# A helical minibinder against phosphoglycerate mutase

A surface that mixes exposed hydrocarbon with charged and polar groups poses a double problem: a binder must cover the first without stranding the second away from water. Such a site was addressed here on phosphoglycerate mutase from Candidatus Magasanikbacteria, using a 76-residue minibinder. All structures and effects came from computation, not experiment.

Target sequence: MIYFVRHGQSEANKIGLFAGQRENSALTLQGKEQAKIAAQNIQSEIPRVDRIVYSPLQRTLETATIIAEKIGFNPDAIQIDHRVIEYDMGSLTGTPFHNISSITLTSAQGAENPKQFYNRVYSCLKELSKLQETILIVSHAGVGRMVETIKNNTAAELFYDLPAYPNGSIIKIDLSI

Starting binder: MEKHEILTKEEFQILFKLNKIYIEYFRKYVKAKKTNPELAEKYKQILKELKQEFKEAIEEFLGPEAAEQEFLSIFA

In silico complex, binder last:
């Protein structure tokens, strides 16, 4: 069983900036509270967590650490997986949030190739699904959009046209692969 | 008193249902775009209406001040 967790609100989220990979702000106080509430929901709905995997960014580390402590999972046993790091938005990093298409996002200078993004997320999900464990993946908005892209077999280039999950949300991933 | 700043479990579930419906119509839109432009335009209009339903739900849950950032966080 794989569950996806979007990190709590970060400082970049609060002030309305595109964060991507290159902006590495901490959780806000609200973001920390969102992580605690997510942990409470995990305790009530998920009987056992065998593994916690997180992206190598501060906002996901902080969210994963709060969840681990709250649910009684050893915080020193949480695992980095670089394949679930946020989409690299290139030159859009640190610019003010505005409504953009997948075409605009993926055409930014230095932006990650969306097929490479698809492949790294898919590779992570496929590998983790083979473990026959209950796994939490603590990751990002763009990765959540790509998870839905993979699930629904939609084009990698259009991943950003799908809605993200809210901060602190927990999604069960059905991997019929 | 104060607008609540954090979505409840029930409010998350409502947004997850809207997200699922949005994705279902997005798949229909992408498929129709290839073969039937009139049908694709109908689905595009439905997607616009669903996005507005998201905005209204978030405004109801968080109040108008907090909702703008949460809406952008979902759709931008």
């Amino acid at each position: 069983m794989i569950y996806f967790v979007r990190h709590g609100q970060s400082e970049a989220n609060k002030i309305g900036l595109f964060a991507g990979q290159r902006e590495n702000s901490a959780l806000t106080l609200q973001g920390k509270e969102q992580a605690k509430i997510a942990a409470q929901n995990i305790q009530s709905e998920i009987p056992r967590v065998d593994r916690i995997v997180y992206s190598p960014l501060q906002r996901t580390l902080e969210t994963a650490t709060i969840i681990a402590e709250k649910i009684g999972f050893n915080p020193d046993a949480i695992q980095i997986d670089h394949r679930v790091i946020e989409y690299d938005m290139g030159s859009l990093t640190g610019t003010p949030f505005h409504n953009i298409s997948s075409i605009t996002l993926t055409s930014a200078q230095g932006a990650e190739n969306p097929k490479q993004f698809y492949n790294r997320v898919y590779s992570c999900l496929k590998e983790l699904s083979k473990l026959q464990e209950t796994i939490l993946i603590v990751s990002h908005a763009g990765v959540g959009r790509m998870v839905e892209t993979i699930k629904n077999n939609t084009a990698a280039e259009l991943f950003y046209d799908l809605p993200a999950y809210p901060n602190g949300s927990i999604i069960k991933i059905d991997l019929s692969i | 008193m104060e607008k609540h700043e954090i979505l409840t479990k029930e409010e998350f579930q409502i947004l997850f249902k809207l997200n699922k419906i949005y994705i279902e119509y997005f798949r229909k839109y992408v498929k129709a775009k290839k073969t039937n432009p009139e049908l694709a335009e109908k689905y595009k209009q439905i997607l616009k209406e669903l996005k507005q339903e998201f905005k209204e739900a978030i405004e109801e849950f968080l109040g108008p001040e907090a909702a703008e950032q949460e809406f952008l966080s979902i759709f931008a």

Each design carried one binder mutation and was compared with the reference, the best design up to that point.

## 1. Glutamine in place of Glu70

Glu70, in the binder's third helix, grazed the target's Pro166 and Asn167. Predicted affinity of the glutamine variant decreased relative to the reference. The new residue could not be placed reliably, leaving the cost of removing this charge unexplained.

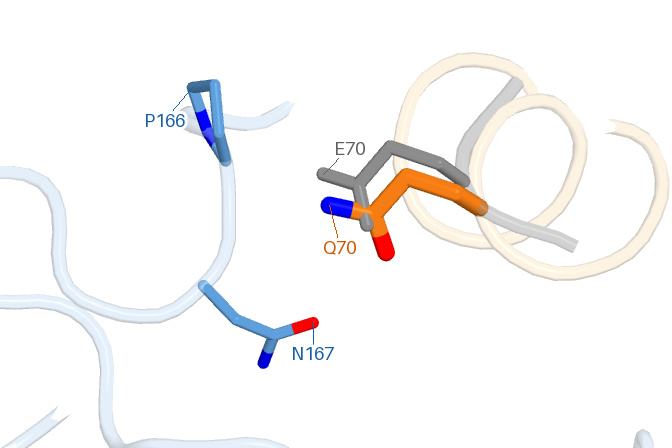
Glutamine in place of Glu70 near Pro166 and Asn167, with the old side chain gray, the new one orange and target residues blue. Dashes in these pictures mark polar contacts in a single prediction; some don't hold up in repeat predictions, and the text doesn't count them.

## 2. Glutamine in place of Phe12

Phe12, in the first helix, lay against the target's Pro166 and Ser169. With glutamine, the modelled complex seemed much more tightly bound. Gln12 retained the Ser169 contact, and the binder's Met1 reached the target's Glu33. An amide may have suited this partly polar strand edge better than a bulky ring. This design became the reference.

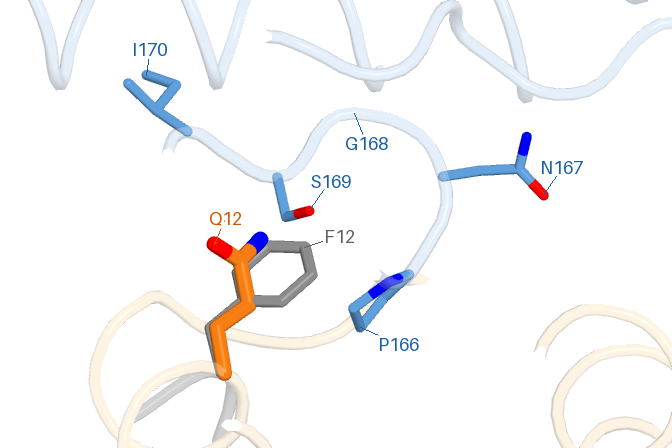
Glutamine in place of Phe12, beside target residues Pro166 to Ile170.

## 3. Valine in place of Leu7

Leu7, in the binder's opening loop, rested on the target's Pro166. There was reason to expect that valine made binding much weaker. Val7 only brushed the target's Gln30 and Ile37, and the binder shifted, pulling its Ile6 off Gln34 and Ile37. Leucine's extra reach probably anchored the loop.

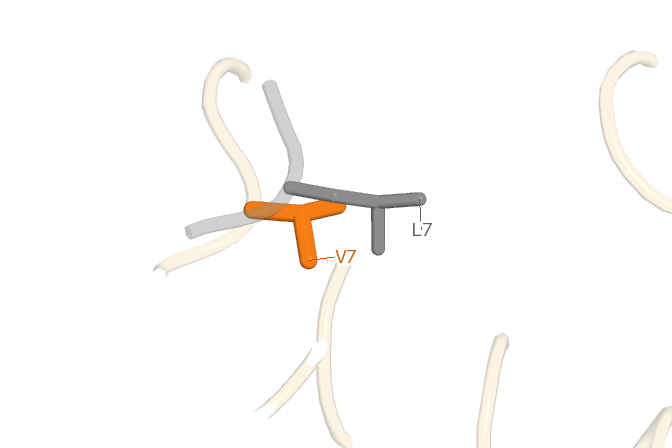
Valine in place of Leu7, with the old binder superimposed on the new pose and no target residue near enough to draw.

## 4. Arginine in place of Gln12

The binder's Gln12 touched the target's Ser169. The arginine variant's predicted affinity fell far below that of the reference. Arg12 hydrogen-bonded to the target backbone at Asn167, but the Ser169 contact disappeared, as did packing between the binder's Lys9 and the target's Glu45. Like phenylalanine, arginine may have been too large here.

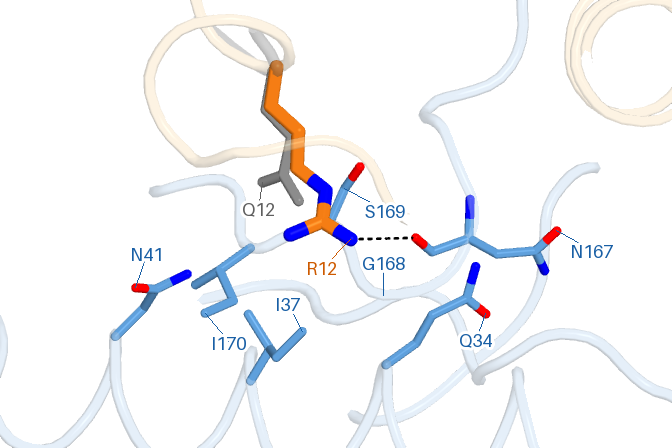
Arginine in place of Gln12, among target residues including Ile37, Asn41, Asn167 and Ser169.

## 5. Arginine in place of Ser73

Ser73, in the third helix, hydrogen-bonded to the target's Arg6 and Asn167. With arginine, the complex seemed more loosely bound in the model. Arg73 kept a bond to Asn167 and reached the target's Asn13 and Phe97, but replaced the bonds to Arg6 with a nearby positive charge. Repulsion plausibly outweighed the added packing.

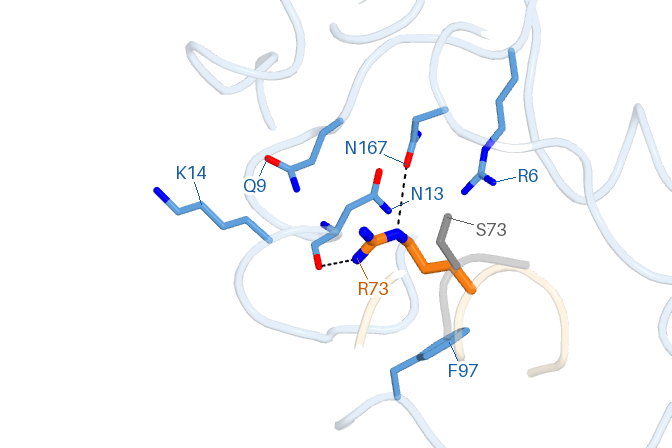
Arginine in place of Ser73, near the target's Arg6, Asn13, Phe97 and Asn167.

## 6. Valine in place of Glu5

Glu5, in the opening loop, hydrogen-bonded through its backbone to the target's Gln30. Valine was expected to make binding neither appreciably stronger nor weaker. Val5 merely skimmed Gln30, suggesting that the bond had contributed little. Glutamate was retained.

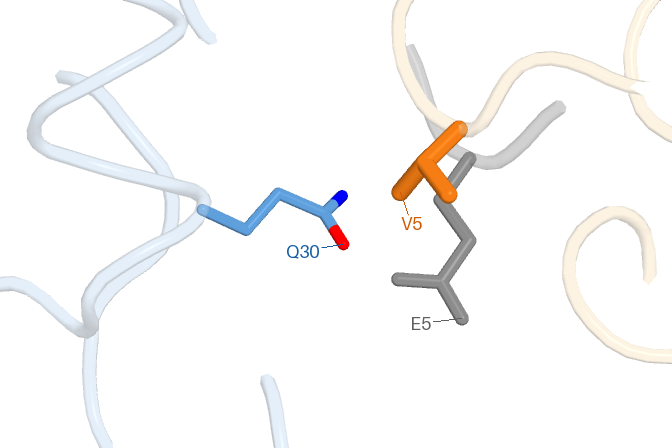
Valine in place of Glu5, beside the target's Gln30.

## 7. Glutamine in place of Met1

The binder's Met1 lay against the target's Gln30 and Glu33. Predicted affinity of the glutamine variant roughly matched the reference. Gln1 found no lasting partner, so the terminal contacts appeared dispensable, as might be expected at a mobile chain end. The reference was unchanged.

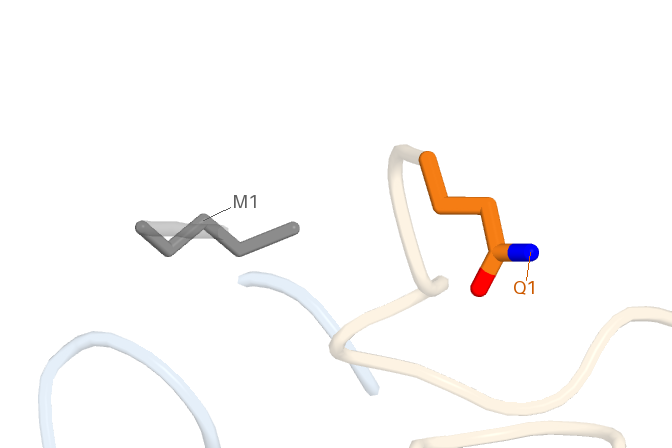
Glutamine in place of Met1, with the old binder superimposed on the new pose and no target residue within drawing range.

## 8. Leucine in place of Lys9

Lys9, in the first helix, lay along the target's Glu45 and formed a salt bridge with it. With leucine, the computed complex seemed more loosely bound. Leu9 touched the target's Asn41 instead, and the binder's Gln69 lost its bond to the target backbone at Lys14. The nonpolar contact apparently could not replace the ion pair.

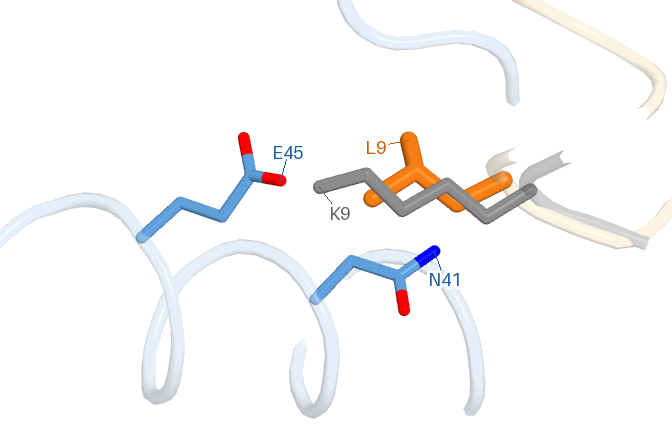
Leucine in place of Lys9, near the target's Asn41 and Glu45.

## 9. Aspartate in place of Ile74

The binder's Ile74 covered the target's Pro163, while its backbone hydrogen-bonded to Arg145 and to the backbone of Ala164. There was reason to expect much weaker binding with aspartate. The position of Asp74 was uncertain, so any explanation was tentative, but a carboxylate pressed against proline would lose hydration with little compensation.

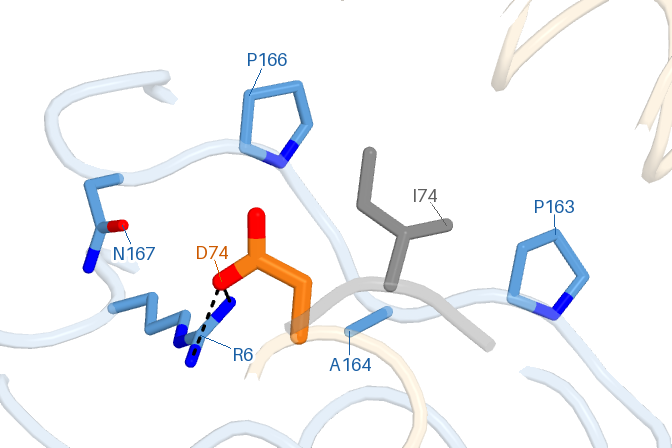
Aspartate in place of Ile74, near the target's Arg6, Pro163, Ala164 and Pro166.

## 10. Arginine in place of Phe26

Phe26, in the first helix, spanned the target's Leu158, Asp161 and Leu162. The arginine variant's predicted affinity decreased sharply relative to the reference. Arg26 kept only Leu162, formed no salt bridge with Asp161, and the binder moved. This patch seemed to need a broad nonpolar face despite its acidic residue.

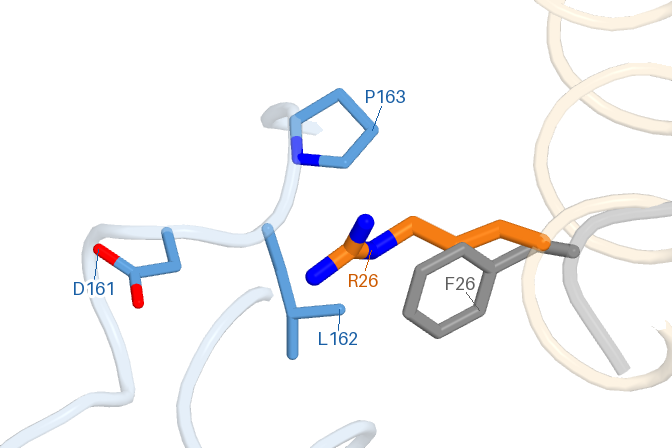
Arginine in place of Phe26, near the target's Asp161, Leu162 and Pro163, with the old binder superimposed on the new pose.

## 11. Alanine in place of Ile23

Ile23, in the first helix, contacted the target's Glu148, Asn152 and Leu162. With alanine, the modelled complex seemed about as tightly bound. Ala23 scarcely reached those residues, but the binder's Leu15 met the target's Pro166, and its Phe16 exchanged Ser169 for Tyr165. Such adjustments may have offset the lost bulk. Isoleucine stayed.

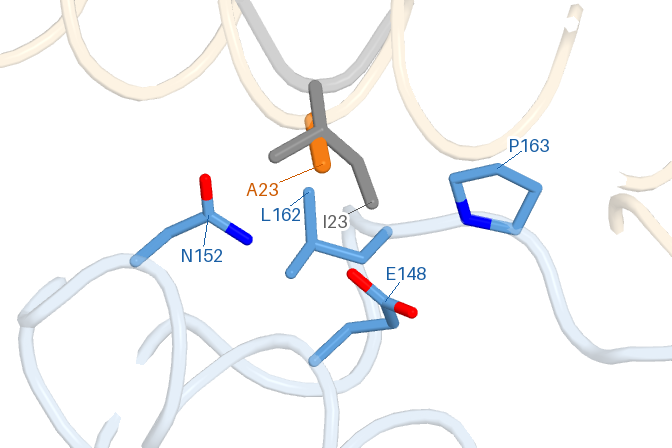
Alanine in place of Ile23, facing the target's Glu148, Asn152 and Leu162.

## 12. Phenylalanine in place of Lys9

In the reference, the binder's Lys9 still paired with the target's Glu45. Phenylalanine was expected to make binding much weaker. The ring settled on the target's Ile37, and the binder shifted, its Ile6 leaving Gln34 and Ile37. Besides sacrificing the salt bridge, as leucine had, phenylalanine may have displaced Ile6.

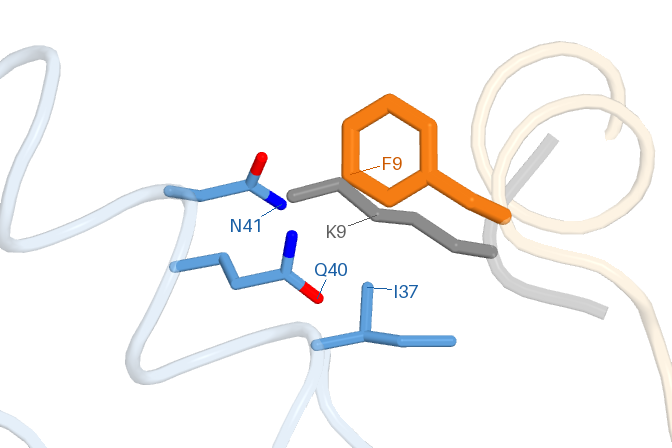
Phenylalanine in place of Lys9, near the target's Ile37, Gln40 and Asn41, with the old binder superimposed on the new pose.

## 13. Tryptophan in place of Glu70

The binder's Glu70 made only glancing contact with the target's Pro166 and Asn167. Predicted affinity of the tryptophan variant dropped far below the reference. Like glutamine, it had no dependable modelled position. Both results hinted that the carboxylate mattered, and the indole may also have been too bulky, but the contacts established neither.

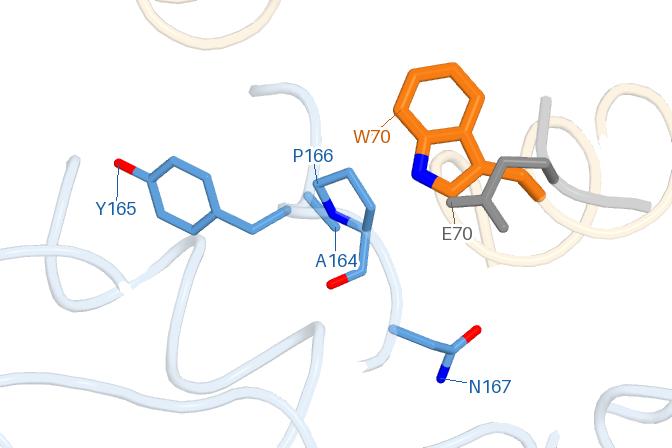
Tryptophan in place of Glu70, beside target residues Ala164 to Asn167.

## 14. Lysine in place of Arg27

Arg27, in the first helix, lay against the target's Asn152 and Thr154 and hydrogen-bonded to the Asn152 backbone. With lysine, the complex seemed more tightly bound in the model. Lys27 kept both packing contacts without the bond, and the binder's Lys9 gained the target's Asn41. The slimmer cation may have fitted more easily, although the contacts gave no clear cause. This design became the reference.

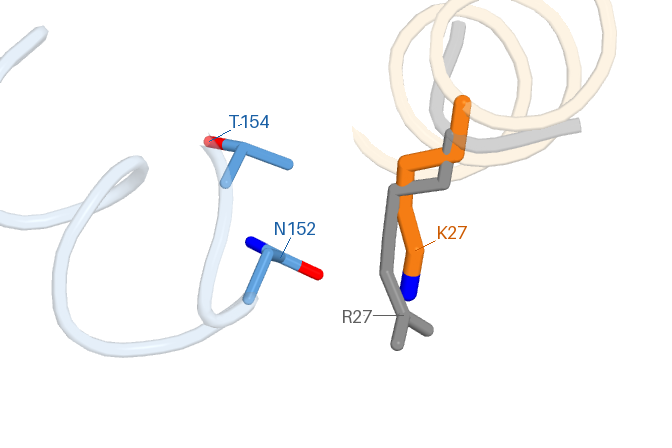
Lysine in place of Arg27, beside the target's Asn152 and Thr154.

## 15. Glutamate in place of Ile23

In the new reference, the binder's Ile23 rested on the target's Glu148 and Asn152. There was reason to expect weaker binding with glutamate. Glu23 hydrogen-bonded to Asn152 but brought its charge close to Glu148, while the binder's Lys20 approached the target's Lys151. Since alanine had been tolerated, repulsion was a likelier cause than lost hydrophobic bulk.

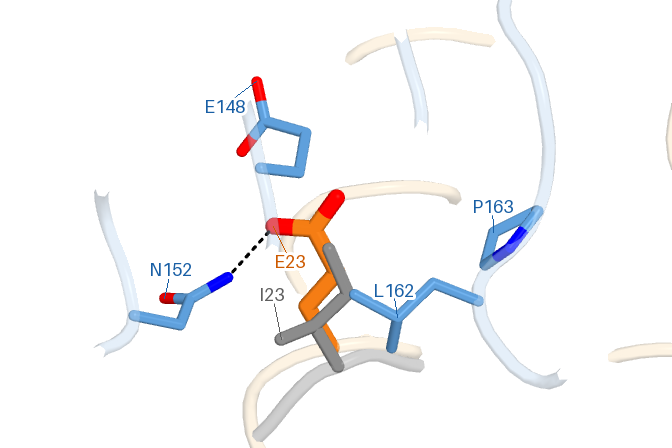
Glutamate in place of Ile23, near the target's Glu148, Asn152 and Leu162.

## 16. Arginine in place of Lys9

The binder's Lys9 now touched the target's Asn41 and Glu45, forming a salt bridge with the latter. The arginine variant's predicted affinity increased relative to the reference. Arg9 preserved these interactions and added a hydrogen bond to the target backbone at Ile170. Its branched guanidinium probably allowed it to serve two acceptors at once. The mutation was kept.

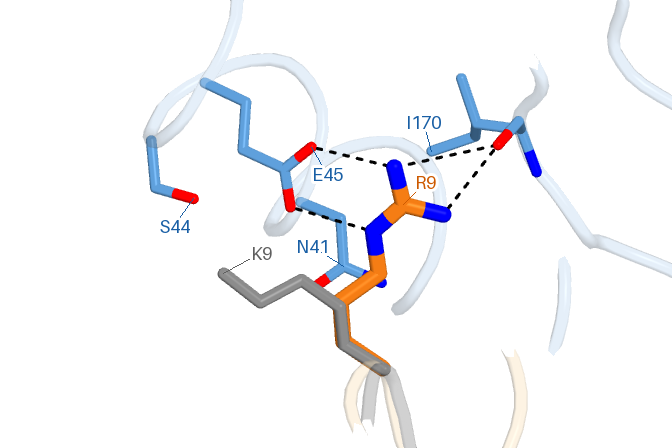
Arginine in place of Lys9, among the target's Asn41, Ser44, Glu45 and Ile170.

## The resulting design

The best design combined Arg9, Gln12 and Lys27. Its interface was modelled with confidence, and its predicted binding was much stronger than that of the starting binder.

Final binder: MEKHEILTREEQQILFKLNKIYIEYFKKYVKAKKTNPELAEKYKQILKELKQEFKEAIEEFLGPEAAEQEFLSIFA

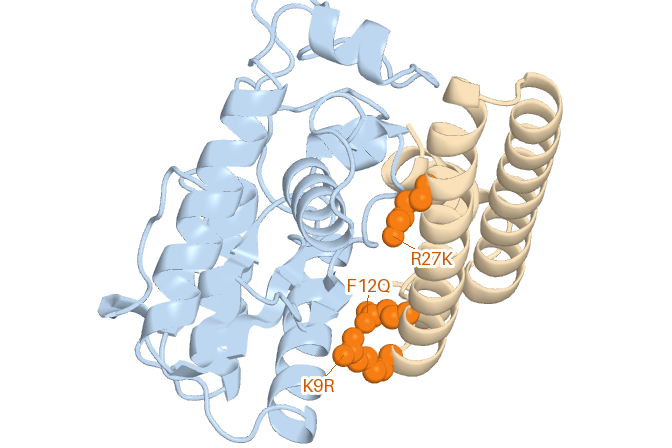
The final complex, with the target pale blue, the binder pale orange and the mutated side chains as orange spheres.

## What the target asked of a binder

The predictions favored nonpolar anchors at three binder positions: Leu7 against the target's Pro166, Phe26 over Leu158 and Leu162, and Ile74 on Pro163. Shortening the first or charging either of the others was heavily penalized.

Among polar positions, they favored a cation at binder position 9, preferably arginine, to join the target's Glu45 and Ile170 backbone, and a modest neutral amide at 12 beside Ser169. Lysine was preferred to arginine at 27, serine suited 73, and glutamate was best left at 70. Positions 1 and 5 tolerated the replacements tried, and 23 accepted alanine.

The predictions argued against hydrophobic residues at binder position 9, large side chains at 12 or 70, and like charges facing the target's Arg6 or Glu148, even when the new side chain offered a hydrogen bond.